The starting design was an 87-residue minibinder of three helices, set against an NYN domain-containing protein from Eubacteriales. All structures here were computed, and every statement about binding is a prediction drawn from scoring a modeled interface.

Target: MNTKKIVVLADIESVRVPFTSFEKALKEVSKYGDVAGCKFYGYSAKRTKDYADFIADNNYDALSSLAGKRKGKLDLRQVIDATRIAENRKIDGIFLLYGKGNIKPLISYLRNLGIEVYAGVITPDDNSAKCNQTIILEEGLLYTQVSHAAPKKAAPAPAPAARPAARPAAANDDDDIIAKLAALLGD

Starting design: MSPFRELVRIFAEVIKEFVEEVLEEGSPDEVLQLLAELAEWAADQLEEFLEARRRRGEEPDESDYILARNFRRDFFETLKRRLEAAQ

Predicted starting complex, target first:
Amino acid sequence: MNTKKIVVLADIESVRVPFTSFEKALKEVSKYGDVAGCKFYGYSAKRTKDYADFIADNNYDALSSLAGKRKGKLDLRQVIDATRIAENRKIDGIFLLYGKGNIKPLISYLRNLGIEVYAGVITPDDNSAKCNQTIILEEGLLYTQVSHAAPKKAAPAPAPAARPAARPAAANDDDDIIAKLAALLGD
Amino acid sequence: MSPFRELVRIFAEVIKEFVEEVLEEGSPDEVLQLLAELAEWAADQLEEFLEARRRRGEEPDESDYILARNFRRDFFETLKRRLEAAQ
């Protein structure tokens, strides 16, 4: 029996739902295959503490807010992580909770590789319309019933761009990559 | 178009958009440091993509290796110049 494998990449700073809503969405995604893992972006020991036990119990990666990223915006780490996962060719589906921004090129790339893309959104948008499935997230109240969840230390994920200093620009004249990148980024 | 060229495009676009957003609000020195870190990290990811394909027996084209090398050498300086020109 071939069971599809799904990875979850969830920007929980930008898509603000209580863990109970996320958990319901995860059960909906489970109808499409086995959830092989989750990674979280924008974790905060204070604001997202209701996710802490789930993350710790499963030893999932949880990254704090990306320095310089404004609230609600797309997290570039999530975009790049999705391309990495797709290139490993071991996953059949990706469930995304994503911030505002143009994520359509990523969705198209994933689908062209045969990866099913599931969007977890509070409100459908033109990005989610490009996905294979849309899963509606319940906003819920963030004042859950009284909880004794002890503060858990934020998962110590590597800081984005943890690498040291920029490489020197060694000249290489058969390298017209600047023009090529400009063409790729142009209209 | 090669799938690797699409990946380079995605990385270049997402980094450019993020750095431009930070520049609107941040100090120029912090923006340049962030760009340097992201450019290096992205270059590492692109090279790992080629290595992963190679390990699967999917030998990348020479043009893909050249594109990854040129991204590592030139992307930071190219975007830095654009950001400085926008000042």

Binder L7, F11, V14, F18, L38 and W41, on helices 1 and 2, covered a largely hydrophobic target patch that included L76, V79, I80 and T83. At one end, binder E21 and E25 paired with target K73 and R70. At the other, binder R53, R56 and E58 met target E87 and R89. Each step was compared with the reference, the best design up to that point.

Step 1 was Q45I/R56Y/E58A. Binder Q45 had hydrogen-bonded to target R84, R56 had bonded to the backbone of target E87 and leaned on R89, and E58 had formed a salt bridge with R89. The variant was far inferior by the score and had no reliable pose. Removing several polar links at once may have been the cause.

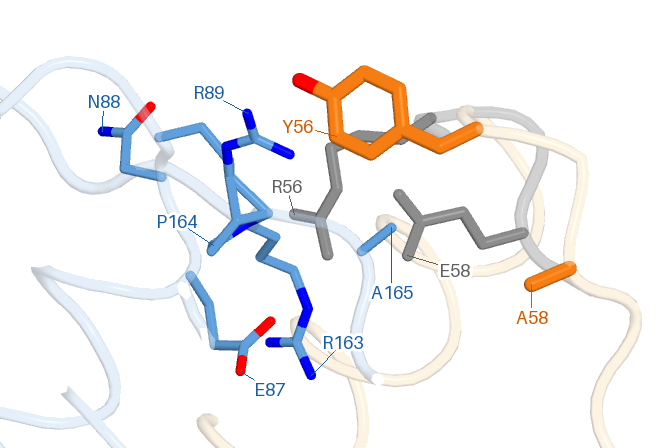
R56Y and E58A near target E87 and R89, with old side chains in gray, new ones in orange and target residues in blue. The close-ups each come from a single predicted structure, whose polar contacts are dashed; the text counts only contacts that most of the models share.

Step 2 made R56Q alone, replacing the arginine that bonded to target E87 while lying near the like charge of R89. A much weaker binder was expected, and no placement was convincing. Glutamine is shorter and neutral, so the arginine's reach or charge probably outweighed any repulsion.

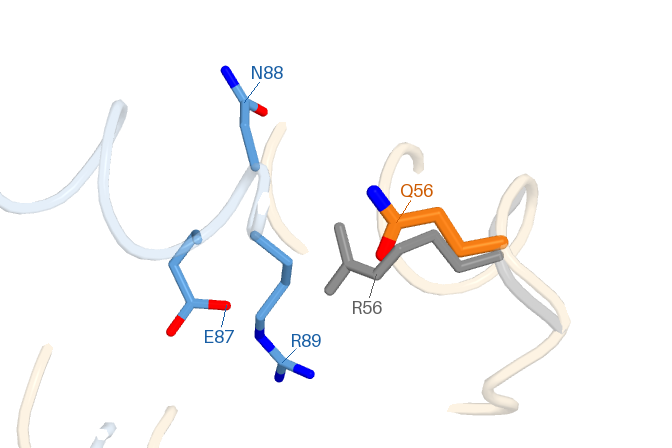
R56Q beside target E87, N88 and R89.

Step 3, A12F, changed a helix 1 alanine that had no consistent target contact. By the score it was inferior, with an uncertain pose. The ring may have been too bulky, though the contacts did not show why.

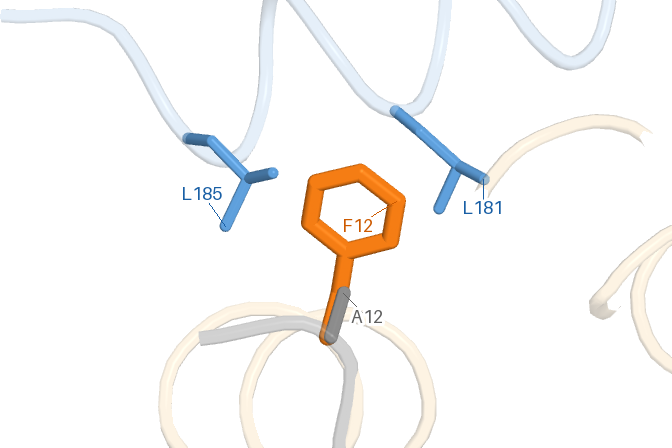
A12F with target L181 and L185.

Step 4 combined E13I/R53M/D74E. Binder E13 had grazed target P105, R53 had paired with target E87, and D74 had made no lasting contact. This variant was expected to be a weaker binder and could not be placed reliably. Methionine cannot keep the salt bridge, which was one possible cause.

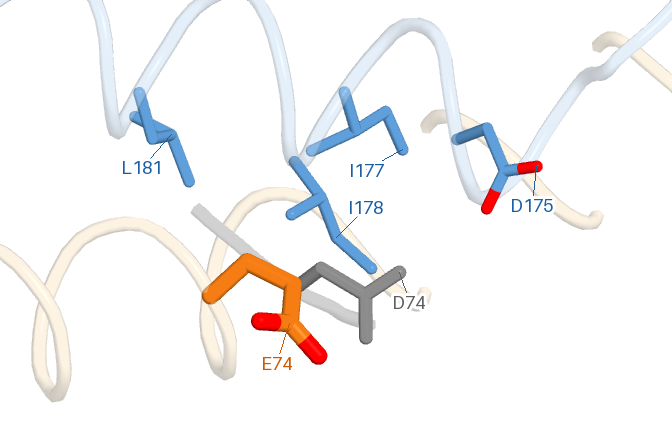
D74E near target D175, I177, I178 and L181.

Step 5 isolated D74E, at that same unengaged position on helix 3. It was inferior by the score, again without a dependable pose. One extra methylene was thus enough to hurt, for reasons the contacts left unexplained.

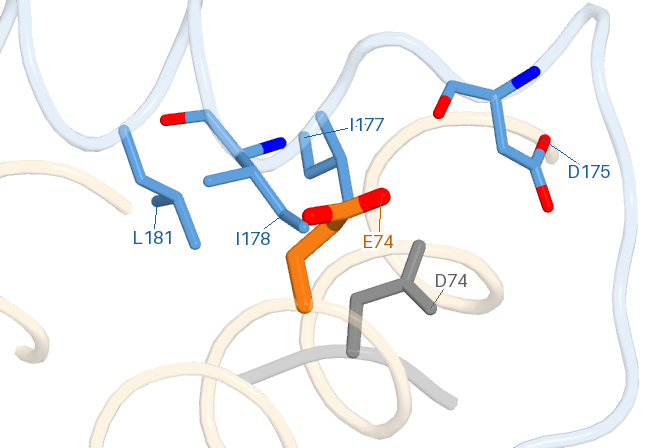
D74E on its own, with target D175, I177, I178 and L181.

Step 6 tried R56N, replacing the arginine next to target E87 and R89. The prediction was a weaker binder with no settled pose. The drop was smaller than with glutamine, but both results suggested that a neutral amide could not stand in for arginine.

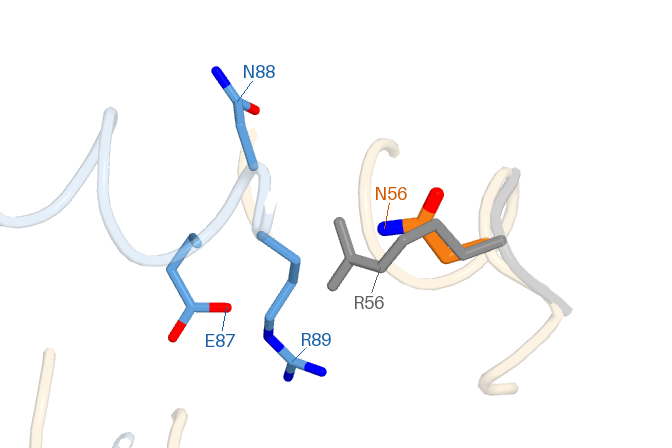
R56N beside target E87, N88 and R89.

Step 7 was E17Q/E37R/R72E. Binder E37 had only brushed target P160 and A161, and the other two had no regular contact. The result was inferior by the score, and its placement was doubtful. No established contact accounted for this, although the altered surface charges might have.

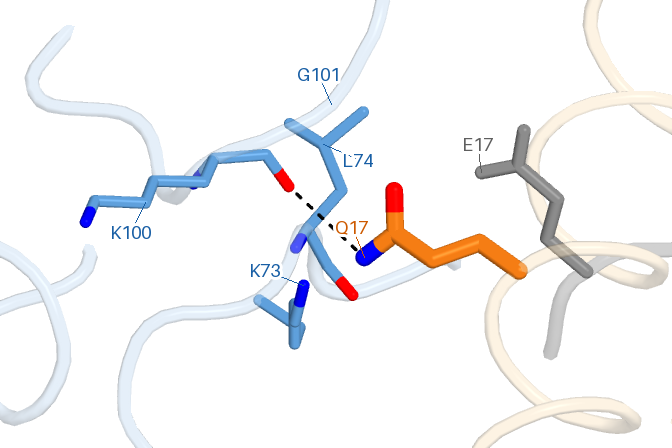
E17Q near target K73, L74, K100 and G101.

Step 8 made R53E/L67A/F76M. Of these binder residues, only R53 had held the target, through its salt bridge with E87. The variant was expected to be a far weaker binder and found no reliable pose. An acid facing E87 could have repelled it, and the two helix 3 substitutions could have loosened the binder's own packing.

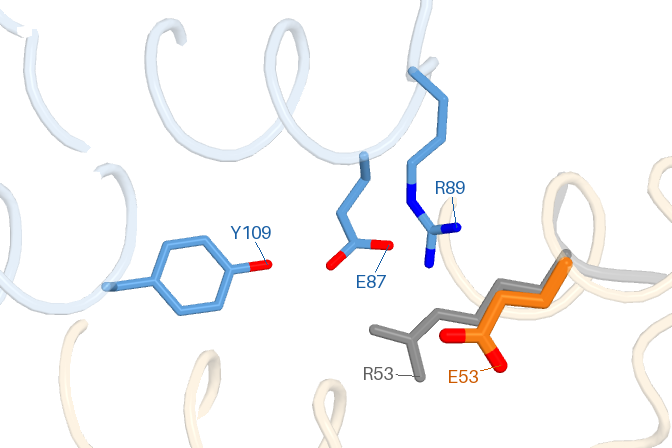
R53E with target E87, R89 and Y109.

In step 9, K16V/V22A/L67M, binder V22 had rested on target G68, while K16 and L67 had no steady partner. By the score the variant was inferior, and its pose was unresolved. Alanine may have fallen short of G68, but that substitution was not tested alone.

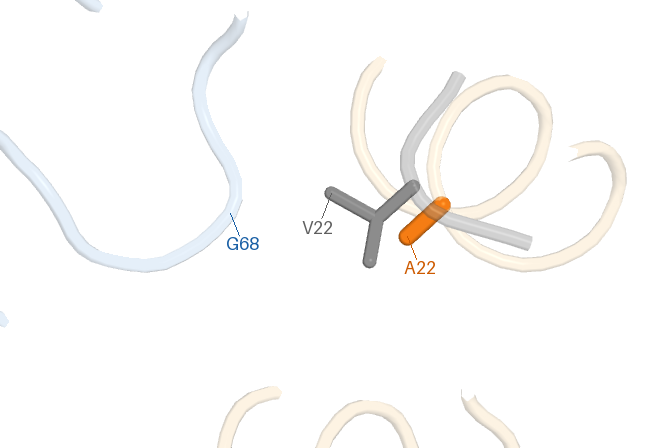
V22A beside target G68.

Step 10, R9V/R53H/R73V, replaced three binder arginines, of which only R53 had a persistent partner, target E87. A much weaker binder was predicted, with no trustworthy placement. Histidine is short and mostly neutral, so it probably paired poorly with E87, and the two valines, which suit helices less well, may have added to the loss.

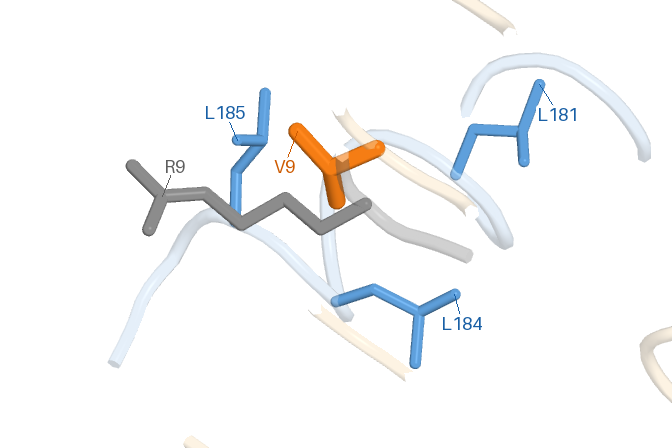
R9V near target L181, L184 and L185.

Step 11 was R9K/I10V/E40D. Binder I10 had lain against target Y109, and the other two had no stable contact. This was inferior by the score. The pose shifted, and V10 met target P105 and L106 instead, while K9 and D40 stayed unengaged. The smaller valine may have filled its space less well.

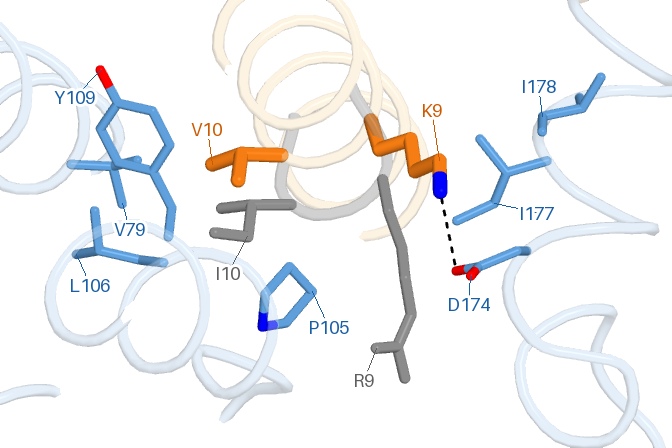
I10V and R9K, with target residues including P105, L106 and Y109.

Step 12 made W41E, replacing a helix 2 tryptophan that had covered target L76 and I80. The variant was expected to be a stronger binder and became the reference. E41 still touched I80 and formed a salt bridge with target R84. As the pose shifted, binder I10 and F11 gained target V79, and binder I15 gained target L76. Binder I10 left target Y109, binder V14 left V79, and binder Q45 lost its hydrogen bond to R84. The new charge pair probably helped, and removing the large ring may have let helix 1 settle differently.

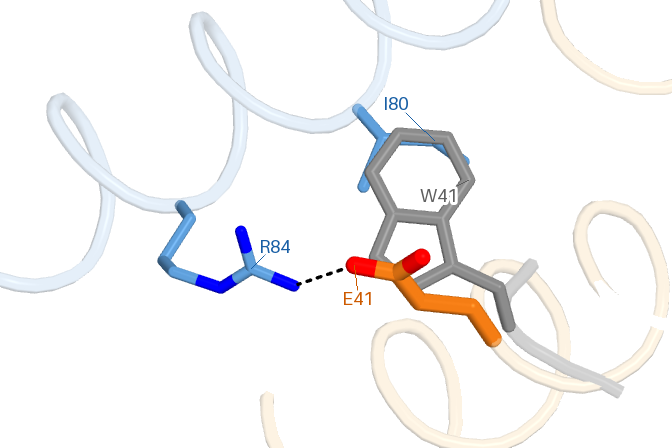
W41E with target I80 and R84.

Step 13 added E77R to this reference, at a helix 3 position with no steady target contact. It was inferior by the score. The arginine found no partner either, and the distant salt bridge between binder E21 and target K73 disappeared. Any effect was presumably indirect.

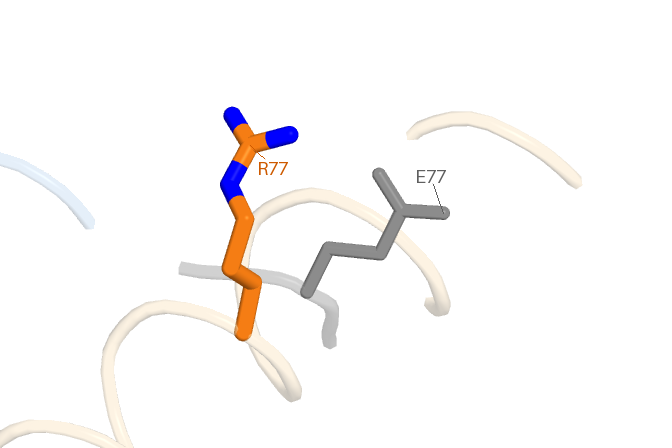
E77R, with no target residue close enough to be drawn.

Step 14 was L7V/I10V/R53L. Binder L7 had touched target T83 and Y109, I10 had touched target V79 and P105, and R53 had paired with target E87 and hydrogen-bonded to Y109. The variant was expected to be a far weaker binder and had no credible pose. Trimming two hydrophobic contacts while removing those polar links likely cost too much.

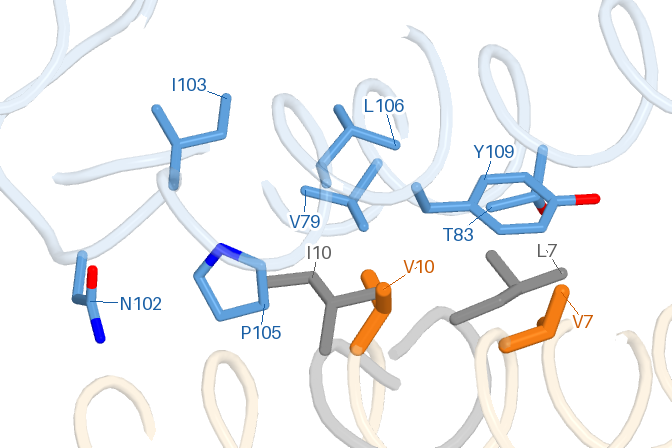
L7V and I10V, with target residues including V79, T83, P105 and Y109.

Step 15 was Q45Y/I66E/F75M. Binder Q45 had leaned on target R84, F75 had sat against target L181, and I66 had no regular contact. The variant was far superior by the score and became the reference. In a shifted pose, Y45 spread over target I80, T83 and R84, M75 stayed on L181, and E66 grazed target N172 and K180. Binder F11, E21 and E48 gained target L76, K71 and R84, respectively, the last as a salt bridge. Binder I10, F11 and E21 lost target V79, T83 and R70. The broad tyrosine ring was a plausible contributor, but no variant separated the three substitutions.

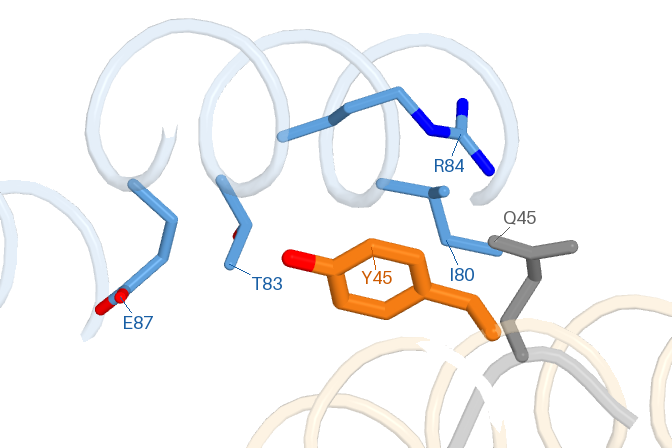
Q45Y with target I80, T83, R84 and E87.

The best design overall carried W41E/Q45Y/I66E/F75M. Its interface was modeled with confidence, and it was expected to be a far stronger binder than the start.

Final design: MSPFRELVRIFAEVIKEFVEEVLEEGSPDEVLQLLAELAEEAADYLEEFLEARRRRGEEPDESDYELARNFRRDMFETLKRRLEAAQ

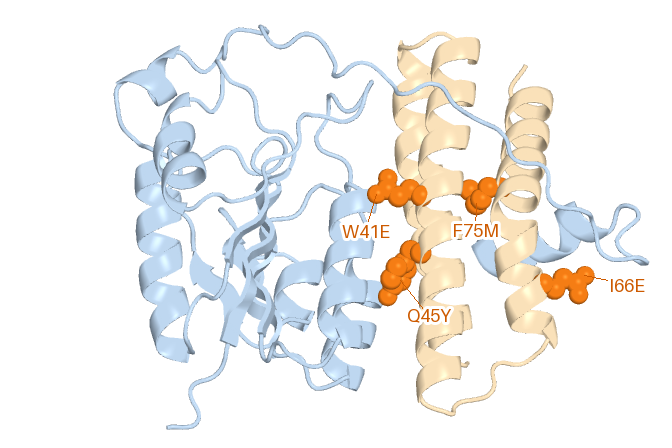
The final complex, with the target in pale blue, the binder in pale orange and side chains that differ from the start as orange spheres.

The predictions favored a hydrophobic center bordered by complementary charges. Binder L7, I10, F11, V14, I15, F18 and L38 supplied nonpolar side chains for the target surface running from L66 through L76, V79 and I80 to P105 and Y109. Binder A12, M75 and T78 met target L181 and L185. On helix 2, glutamate was preferred to tryptophan at 41, and the best design had an aromatic ring at 45, over target I80, T83 and R84. At the edges, binder E24 and E25 paired with target K71, E48 took over from E41 in pairing with target R84, and arginines at 53 and 56 paired with target E87.

The predictions argued against replacing binder R56 with a neutral amide. Every variant lacking R53 or carrying valine at 10 also fared worse, though always alongside other substitutions. Positions without steady contacts were not free to vary either, since A12F, D74E and E77R were each expected to weaken binding on their own.